# Minibinder variants against an alphaproteobacterial chorismate mutase

The target was chorismate mutase, from Alphaproteobacteria, and the binder a 73-residue minibinder with two helices facing it. The site posed a mixed chemical problem: greasy and aromatic side chains sat right beside acids and bases, so a binder had to bury some surfaces while matching charge on others. No lab measurement was made: the structures were computed, and each effect was called from a structure prediction model's own confidence in the interface.

Target sequence: MSNVAKNCDTIGQVRAEIDRMDDLILPLMAERAGYVAQAPKFKKIIDDVVVPVRIDEIAHRMRAEAEQYGMNGGLAENIWRALIAEHIKFEQGVFRKMYDGDKNREKDT

Starting design: SLEELEEEEEEILAGIRFVDEQIRIVEDKLAAAEADPESSPAVIANKKSTLDFLYDWRDSLRRRLKKVREKLQ

A model of the two together, with the target as the first chain:
Amino acid sequence: MSNVAKNCDTIGQVRAEIDRMDDLILPLMAERAGYVAQAPKFKKIIDDVVVPVRIDEIAHRMRAEAEQYGMNGGLAENIWRALIAEHIKFEQGVFRKMYDGDKNREKDT
Amino acid sequence: SLEELEEEEEEILAGIRFVDEQIRIVEDKLAAAEADPESSPAVIANKKSTLDFLYDWRDSLRRRLKKVREKLQ
């Protein structure tokens, strides 16, 4: 299990390892966003995009689970709350497009 | 065609009506959340953000409606 950061001797090595990690994370985030985009088809009103109980459940779980990986729980919670906030904006856009039934209309905006 | 423009006008009007109802729902919920001392700042902020999204959507529909009506004249 190699979830512990390597010891780096230069800032250049630190940046290279962060870049490598970002390359691994990005595809996972893209897949997650794909599932978020499927949620609007199960919702009748736009206010259903924001589910406070679910947001808290995810954020609290990330906080609790982060410590086993040596990650500060508060950091994890803050990151996931920010991620969810961006995904709410994204999901609202998907909801609007689905309601309009017009993925190809130029004048939506 | 004229028929296509008339259909688009009706779709836009239905959309404005739908968005107006969504605005009413969220405005009522925002007022209730602001009156509730147990409401979190995050809940209030999320409803305000949702209203901003809805106002922008309605403005877009109103601009489209104006253009369609100009073509129908």
């Amino acid at each position: 299990m190699s979830n512990v950061a390597k010891n780096c001797d230069t800032i250049g090595q630190v940046r290279a390892e962060i870049d490598r990690m970002d390359d691994l994370i990005l595809p996972l985030m893209a897949e997650r966003a794909g599932y978020v985009a499927q949620a609007p088809k199960f919702k009748k009103i736009i206010d259903d995009v924001v589910v406070p109980v679910r947001i808290d459940e995810i954020a609290h779980r990330m906080r609790a689970e982060a410590e086993q990986y040596g990650m500060n729980g508060g950091l994890a919670e803050n990151i996931w709350r920010a991620l969810i906030a961006e995904h709410i904006k994204f999901e609202q856009g998907v909801f609007r497009k689905m309601y309009d039934g017009d993925k190809n209309r130029e004048k939506d905006t | 065609s004229l028929e296509e423009l008339e259909e688009e006008e009706e779709e836009i009007l239905a959309g404005i009506r739908f968005v107006d109802e969504q605005i009413r729902i969220v405005e009522d919920k925002l007022a209730a959340a602001e009156a509730d001392p147990e409401s979190s700042p995050a809940v209030i902020a999320n409803k305000k953000s949702t209203l901003d999204f809805l106002y922008d959507w309605r403005d877009s529909l109103r601009r489209r409606l104006k253009k369609v009506r100009e073509k129908l004249q």

On the target, Ile45 and Ile46 ran straight into Asp47 and Asp48, while Phe95 and Tyr99 lay next to Arg96 and Asp100. Beyond them came a loop mixing acids with Lys103 and Arg105. In the starting model, the binder's Phe18 and Trp57 covered the aromatic patch, its Lys29 and Lys47 paired with Asp47, and its Asp56 paired with Arg96. Each variant below was built from the best design so far, called the reference.

## 1. Phe18Lys

Phe18, on the binder's first helix, lay against the target's Phe95 and Tyr99. This variant put a lysine there.

Predicted affinity for the target after Phe18Lys was reduced, so the reference kept Phe18. The model could not place the lysine side chain with confidence. The likely reason is that a charged, flexible chain was a poor replacement for an aromatic ring against two other rings.

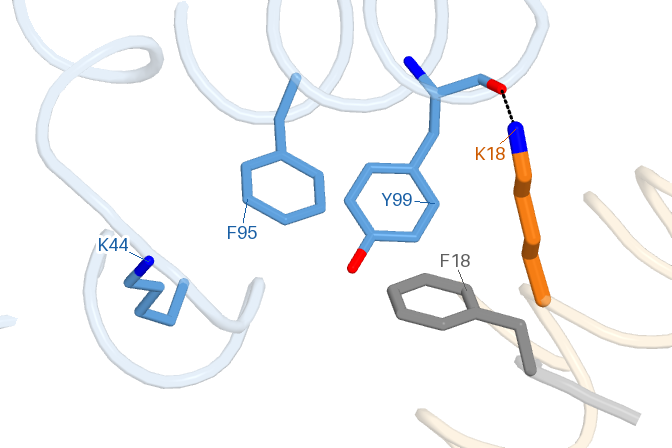
Close-up of Phe18Lys, with the old side chain in gray, the new one in orange, and the target's Lys44, Phe95 and Tyr99 in blue. Throughout, dashed lines are the polar contacts of just the one model drawn; some don't hold up in repeat predictions, and the text doesn't count them.

## 2. Ser60Asp

Ser60, on the second helix, hydrogen-bonded to the target's Arg96. The substitution exchanged its hydroxyl for a carboxylate.

Predicted binding strength for the Ser60Asp variant was higher than for the reference, and Asp60 was carried forward. Asp60 formed a salt bridge with Arg96, while the binder's Asp56 lost its own bridge to that arginine and Glu11 came to rest on Lys103. Opposite charge facing Arg96 probably helped.

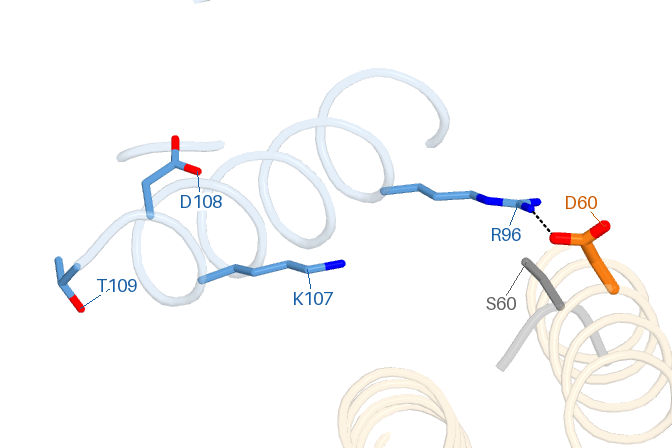
Close-up of Ser60Asp, with the target's Arg96, Lys107, Asp108 and Thr109.

## 3. Lys29Arg

Lys29, on the first helix, made a salt bridge with the target's Asp47. Arginine kept the positive charge but offered a larger, flatter charged group.

The predicted consequence of Lys29Arg was strengthened binding, and Arg29 joined the reference. It bridged both Asp47 and Asp48. Nearby, Gln22 exchanged its contact with Ile45 for a hydrogen bond to the backbone of Lys44. Pairing with two acids instead of one plausibly accounts for the gain.

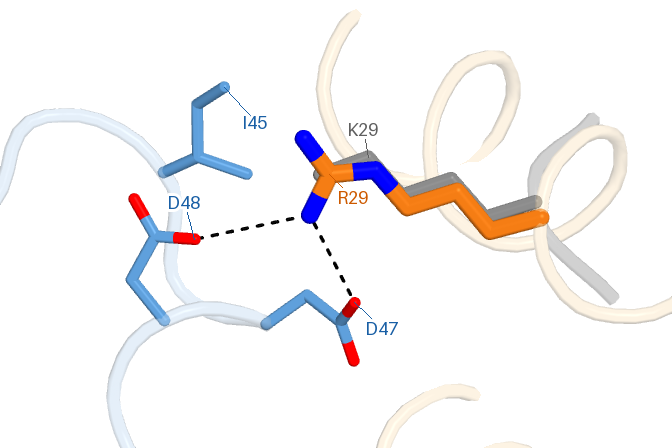
Close-up of Lys29Arg, with the target's Ile45, Asp47 and Asp48.

## 4. Asp20Asn

Asp20 sat on the first helix without a steady contact to the target. Asparagine removed its negative charge at nearly the same size.

Predicted affinity after Asp20Asn was about unchanged, and the reference stayed as it was. Asn20 made no steady contact either, which fits a position that plays little direct part in the interface.

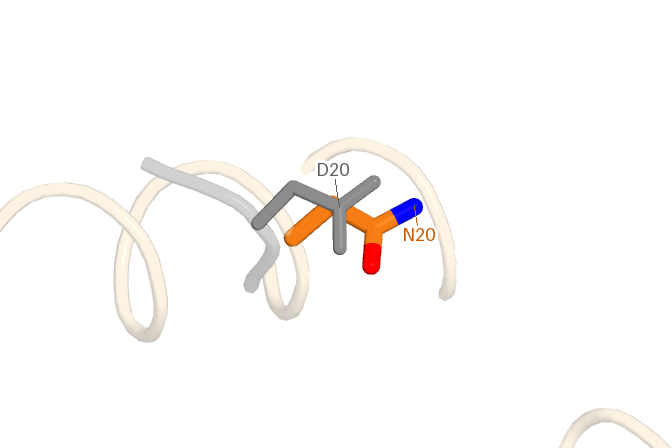
Close-up of Asp20Asn, where no target residue is close enough to be drawn.

## 5. Arg29Asn

Arg29, now bridging the target's Asp47 and Asp48, was replaced by the shorter, uncharged asparagine.

Predicted binding strength for the Arg29Asn variant was lower than for the reference, which retained Arg29. Asn29 managed only a hydrogen bond to Asp47. Hydrogen bonds from Gln22 to the backbone of Lys44, and from the backbone of Ala14 to Tyr99, also disappeared. The missing positive charge beside two acids is the simplest explanation.

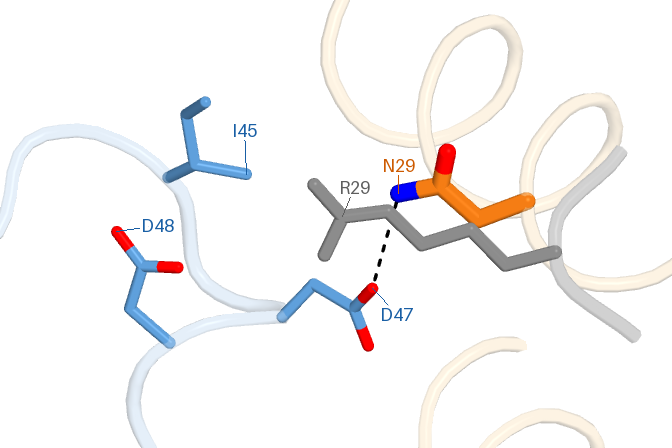
Close-up of Arg29Asn, with the target's Ile45, Asp47 and Asp48.

## 6. Gln22Glu and Val26Asn

Two neighbors on the first helix changed together. Gln22 hydrogen-bonded to the backbone of the target's Lys44 and Ile46, and Val26 rested against Asp47.

The predicted consequence of the pair was much weaker binding, and neither substitution was kept. Neither new side chain could be placed reliably. A negative charge at position 22, not far from Asp47, may have been unwelcome, but the pair was never separated, so the loss cannot be assigned to either one.

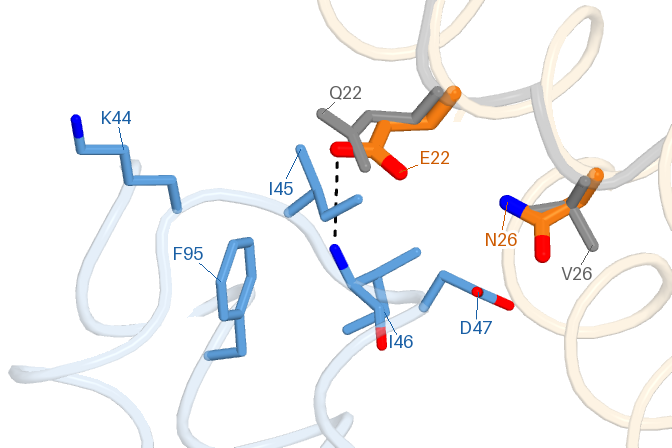
Close-up of Gln22Glu and Val26Asn, with the target's Lys44, Ile45, Ile46, Asp47 and Phe95.

## 7. Glu11Asp

Glu11, on the first helix, lay along the target's Lys103. Aspartate carried the same charge on a shorter side chain.

Affinity after Glu11Asp was predicted to be improved, and Asp11 entered the reference. It formed a salt bridge with Arg105. Trp57 also gained packing and a hydrogen bond at Asp100, although Asp60 now sat near that same acid and a few smaller contacts were lost. The new charge pairing is a reasonable cause, but the changes around Trp57 may have contributed.

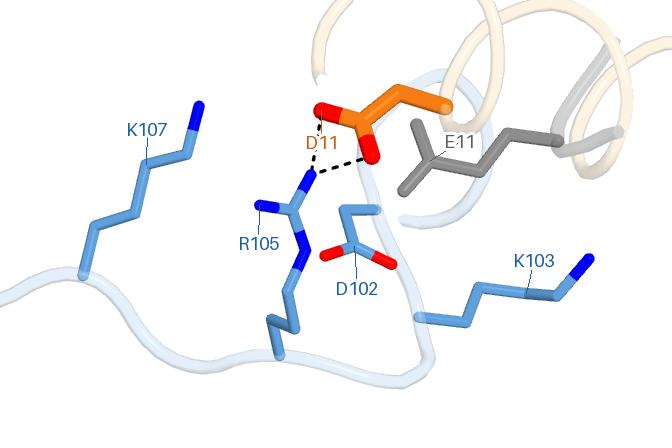
Close-up of Glu11Asp, with the target's Asp102, Lys103, Arg105 and Lys107.

## 8. Arg29Lys

Arg29 touched the target's Ile45 and bridged Asp47 and Asp48. This variant restored the lysine of the starting design in the newer background.

Predicted binding strength for the Arg29Lys variant was lower than for the reference, so Arg29 remained. Lys29 kept the bridge to Asp47 but lost the one to Asp48 and the contact with Ile45. Positive charge alone thus seemed insufficient to match arginine, probably because the smaller charged group reached fewer partners.

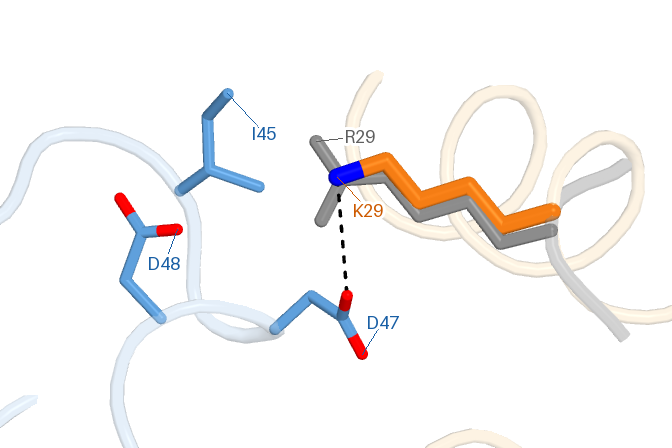
Close-up of Arg29Lys, with the target's Ile45, Asp47 and Asp48.

## 9. Asp60Ser

Asp60 bridged the target's Arg96 but also sat close to the like-charged Asp100. Serine, the original residue, would remove both the attraction and the repulsion.

The predicted consequence of Asp60Ser was weakened binding, and Asp60 stayed in the reference. Ser60 still hydrogen-bonded to Arg96. The lost charge pairing apparently mattered more than relief from Asp100.

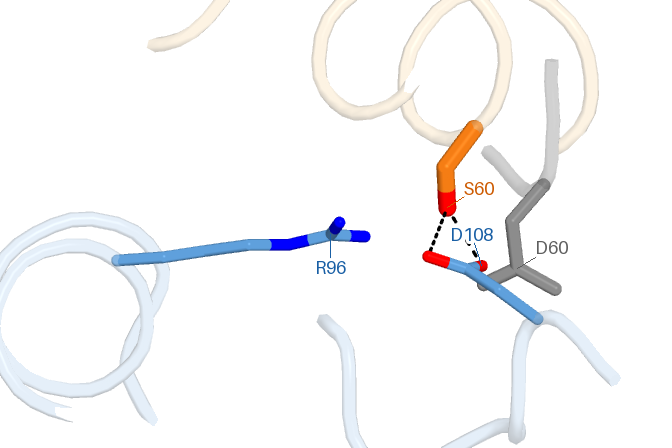
Close-up of Asp60Ser, with the target's Arg96 and Asp108.

## 10. Trp57Arg

Trp57, on the second helix, spanned the target's Phe95, Arg96, Tyr99 and Asp100, with a hydrogen bond to Asp100. Arginine replaced the large ring system with a positive charge.

Predicted affinity after Trp57Arg was greatly reduced, and the reference kept its tryptophan. No dependable position emerged for Arg57. Loss of the broad aromatic surface is a likely cause, perhaps worsened by placing positive charge near Arg96.

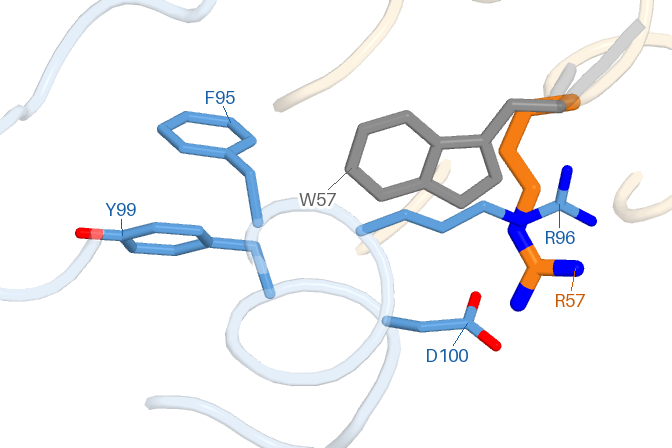
Close-up of Trp57Arg, the variant laid onto the earlier design's pose, with the target's Phe95, Arg96, Tyr99 and Asp100.

## 11. Phe18Tyr

Phe18 still lay against the target's Phe95 and Tyr99. Tyrosine kept the ring and added a hydroxyl.

Predicted binding strength for the Phe18Tyr variant was lower than for the reference, which kept Phe18. Tyr18 hydrogen-bonded to the backbone of Lys44 and still met Tyr99, but lost Phe95. Trp57 also came away from Phe95, and Gln22 lost its bond to the Lys44 backbone. The added polar group probably suited this greasy spot poorly.

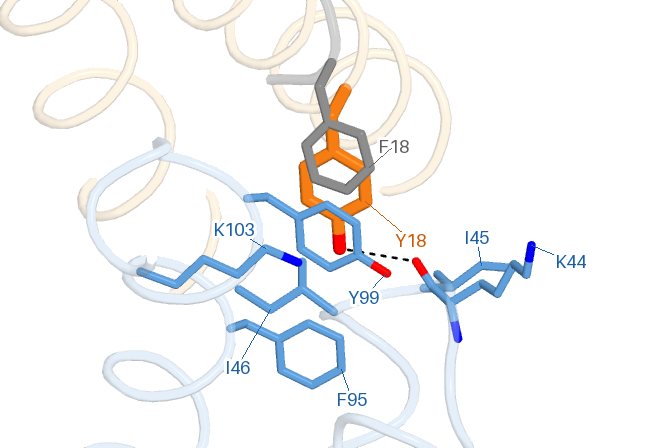
Close-up of Phe18Tyr, with the target's Lys44, Ile45, Ile46, Phe95, Tyr99 and Lys103.

## 12. Asn46Met

Asn46, on the second helix, rested against the target's Val50. Methionine offered a longer, greasy side chain.

The predicted consequence of Asn46Met was weakened binding, and Asn46 was retained. Met46 reached both Val50 and Ile55, yet Trp57 lost its hydrogen bond to Asp100. The local contacts alone do not explain the drop.

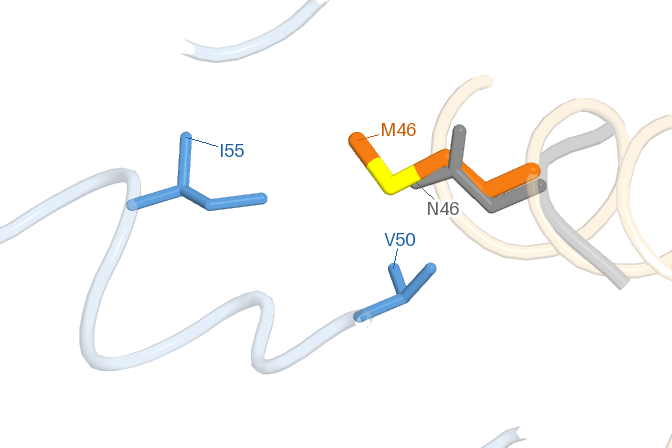
Close-up of Asn46Met, with the target's Val50 and Ile55.

## 13. Phe18Lys, in the newer background

The first substitution returned, now in a reference carrying Asp11, Arg29 and Asp60. Phe18 again covered the target's Phe95 and Tyr99.

Affinity after Phe18Lys was predicted to be much reduced, and Phe18 stayed. Lys18 lay on Tyr99 but no longer on Phe95, which Gln22 now touched instead. As before, lysine probably could not replace the aromatic surface.

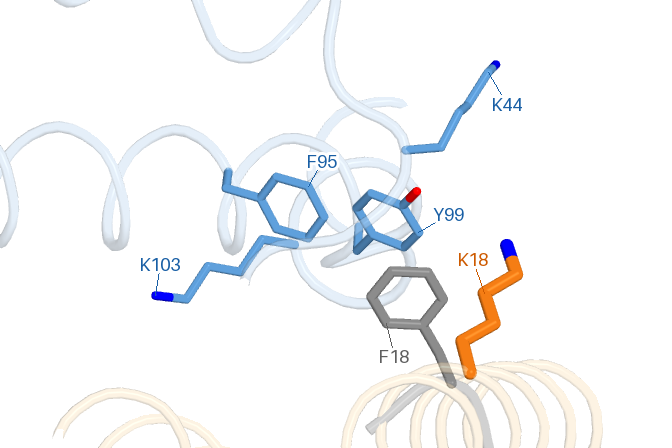
Close-up of Phe18Lys in the newer background, with the target's Lys44, Phe95, Tyr99 and Lys103.

## 14. Glu7Gln and Gln22Val

Both substitutions fell on the first helix. Glu7 made a salt bridge with the target's Arg105, and Gln22 hydrogen-bonded to the backbone of Lys44 and Ile46.

Predicted binding strength for the double variant was far lower than for the reference, which kept both original residues. Neither new side chain settled into a trustworthy position. Glutamine lacks the charge to pair with Arg105, and valine's side chain cannot hydrogen-bond; either loss could have contributed, and the test does not divide them.

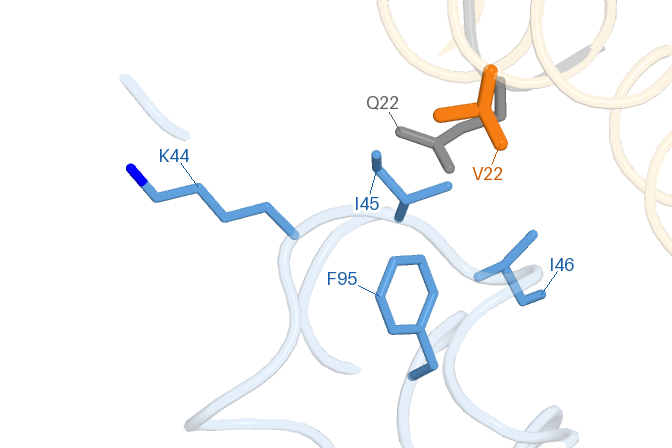
Close-up of Gln22Val, the variant laid onto the earlier design's pose, with the target's Lys44, Ile45, Ile46 and Phe95.

## 15. Leu54Trp

Leu54, on the second helix, rested against the target's Ile46. Tryptophan was also hydrophobic, but much bulkier.

The predicted consequence of Leu54Trp was severely weakened binding, and Leu54 remained. Trp54 still met Ile46, but the whole binder shifted, and Gln22 lost both hydrogen bonds to the target's backbone. The extra bulk probably did not fit.

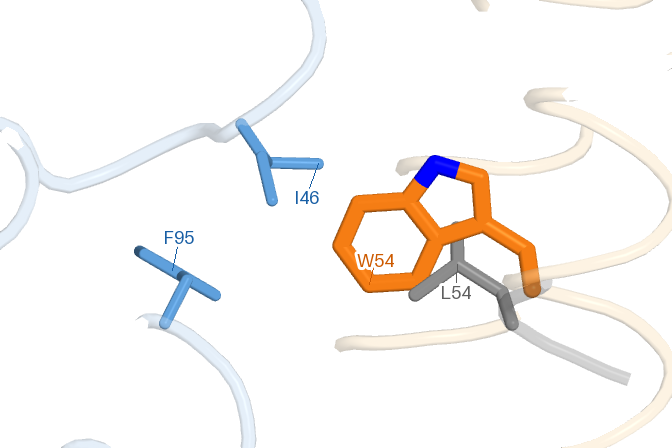
Close-up of Leu54Trp, with the target's Ile46 and Phe95.

## 16. Glu8Arg and Asn46Tyr

Glu8, on the first helix, had no steady target contact, while Asn46, on the second, touched Val50. The variant reversed the charge at position 8 and placed an aromatic ring at position 46.

Predicted affinity after the two substitutions was improved, and both were carried forward. Arg8 bridged the target's Asp102 and Asp108 and lay against Asn104. Tyr46 covered Val50, Ile55 and Ile88. Charge pairing and added hydrophobic contact each offer a plausible reason, but their shares are unknown.

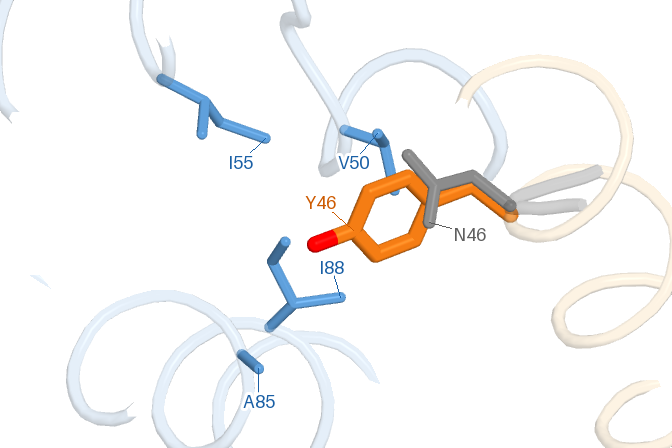
Close-up of Asn46Tyr, with the target's Val50, Ile55, Ala85 and Ile88.

## 17. Ile12Leu and Phe53Val

Ile12, on the first helix, touched the target's Asp102. Phe53, on the second, covered Ile46, Gln92 and Arg96. Leucine was a near match for isoleucine, whereas valine was much smaller than phenylalanine.

Predicted binding strength for this double variant was about level with the reference, which was left unchanged. Leu12 kept its contact, while Val53 made only slight ones. Why the thinner contact cost so little is unclear, and opposing effects could be hidden in the pair.

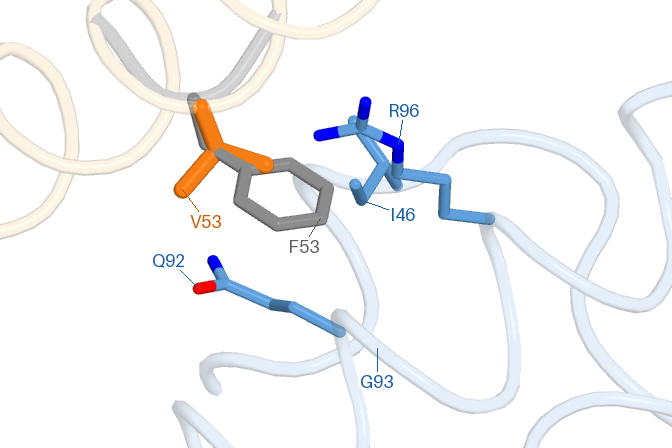
Close-up of Phe53Val, with the target's Ile46, Gln92, Gly93 and Arg96.

## 18. Lys47Ala

Lys47, on the second helix, formed a salt bridge with the target's Asp47. Alanine removed both the charge and most of the side chain.

The predicted consequence of Lys47Ala was weakened binding, and Lys47 stayed. Ala47 had no steady target contact, so the lost charge pairing is the likely reason.

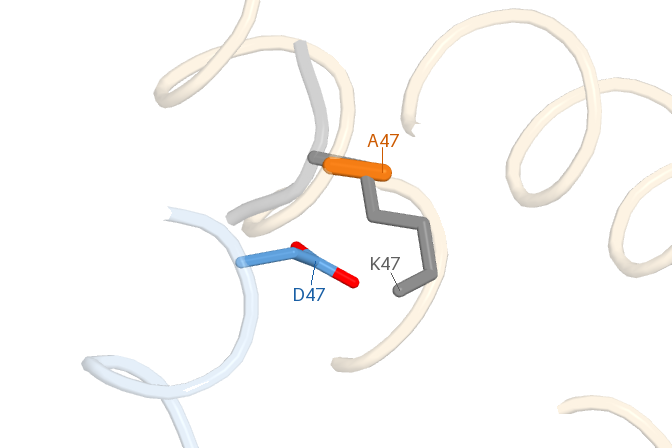
Close-up of Lys47Ala, with the target's Asp47.

## The best design

The overall best was the reference formed by Glu8Arg and Asn46Tyr, which also carried Glu11Asp, Lys29Arg and Ser60Asp. Its binding was predicted to be far stronger than the starting design's, with a confidently modelled interface. In this final model, Asp11 paired with Lys103, and Asp60 with both Arg96 and Arg105.

Final design: SLEELEEREEDILAGIRFVDEQIRIVEDRLAAAEADPESSPAVIAYKKSTLDFLYDWRDDLRRRLKKVREKLQ

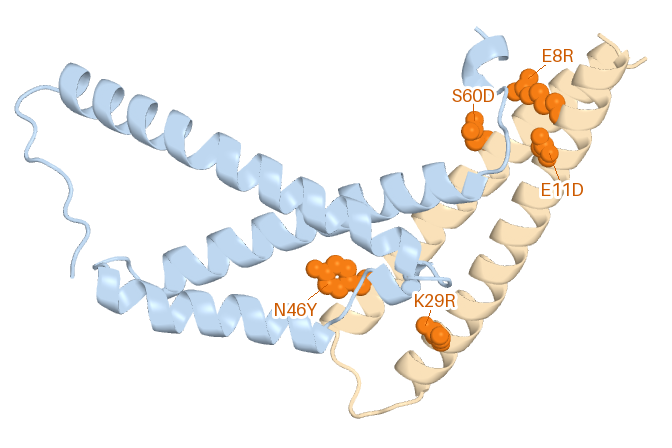
The whole final complex, with the target in pale blue, the binder in pale orange, and the side chains that differ from the start as orange spheres.

## What this target wants from a binder

The predictions favor an aromatic center flanked by matched charges. Against the target's Phe95 and Tyr99, position 18 favored phenylalanine over both tyrosine and lysine. Position 57 favored tryptophan over arginine, the only alternative tried there. Position 54 favored leucine, whose modest size suited the spot beside Ile46 better than tryptophan's bulk.

Facing Asp47 and Asp48, position 29 favored arginine over lysine, and either over losing contacts and charge with asparagine was not tested directly. Position 47 favored lysine over alanine. Near Arg96, aspartate at position 60 beat serine in two backgrounds, and at position 11 aspartate was preferred to glutamate near Lys103 and Arg105.

Some lessons remain tentative. Glutamine at position 22, with its hydrogen bonds to the target's backbone, looks worth keeping, but both of its replacements were tested alongside another change. Arginine at position 8 and tyrosine at position 46 were favored only as a pair; methionine at 46, tested alone, was not. Positions 12 and 53 tolerated their joint change, which does not prove that either is neutral alone.

The substitutions to avoid are those that put charge in place of the aromatic residues, strip positive charge from beside Asp47 and Asp48, or force a bulky ring in at position 54. A new contact is no guarantee either: methionine at 46 and tyrosine at 18 each gained one, yet both were predicted to bind less well.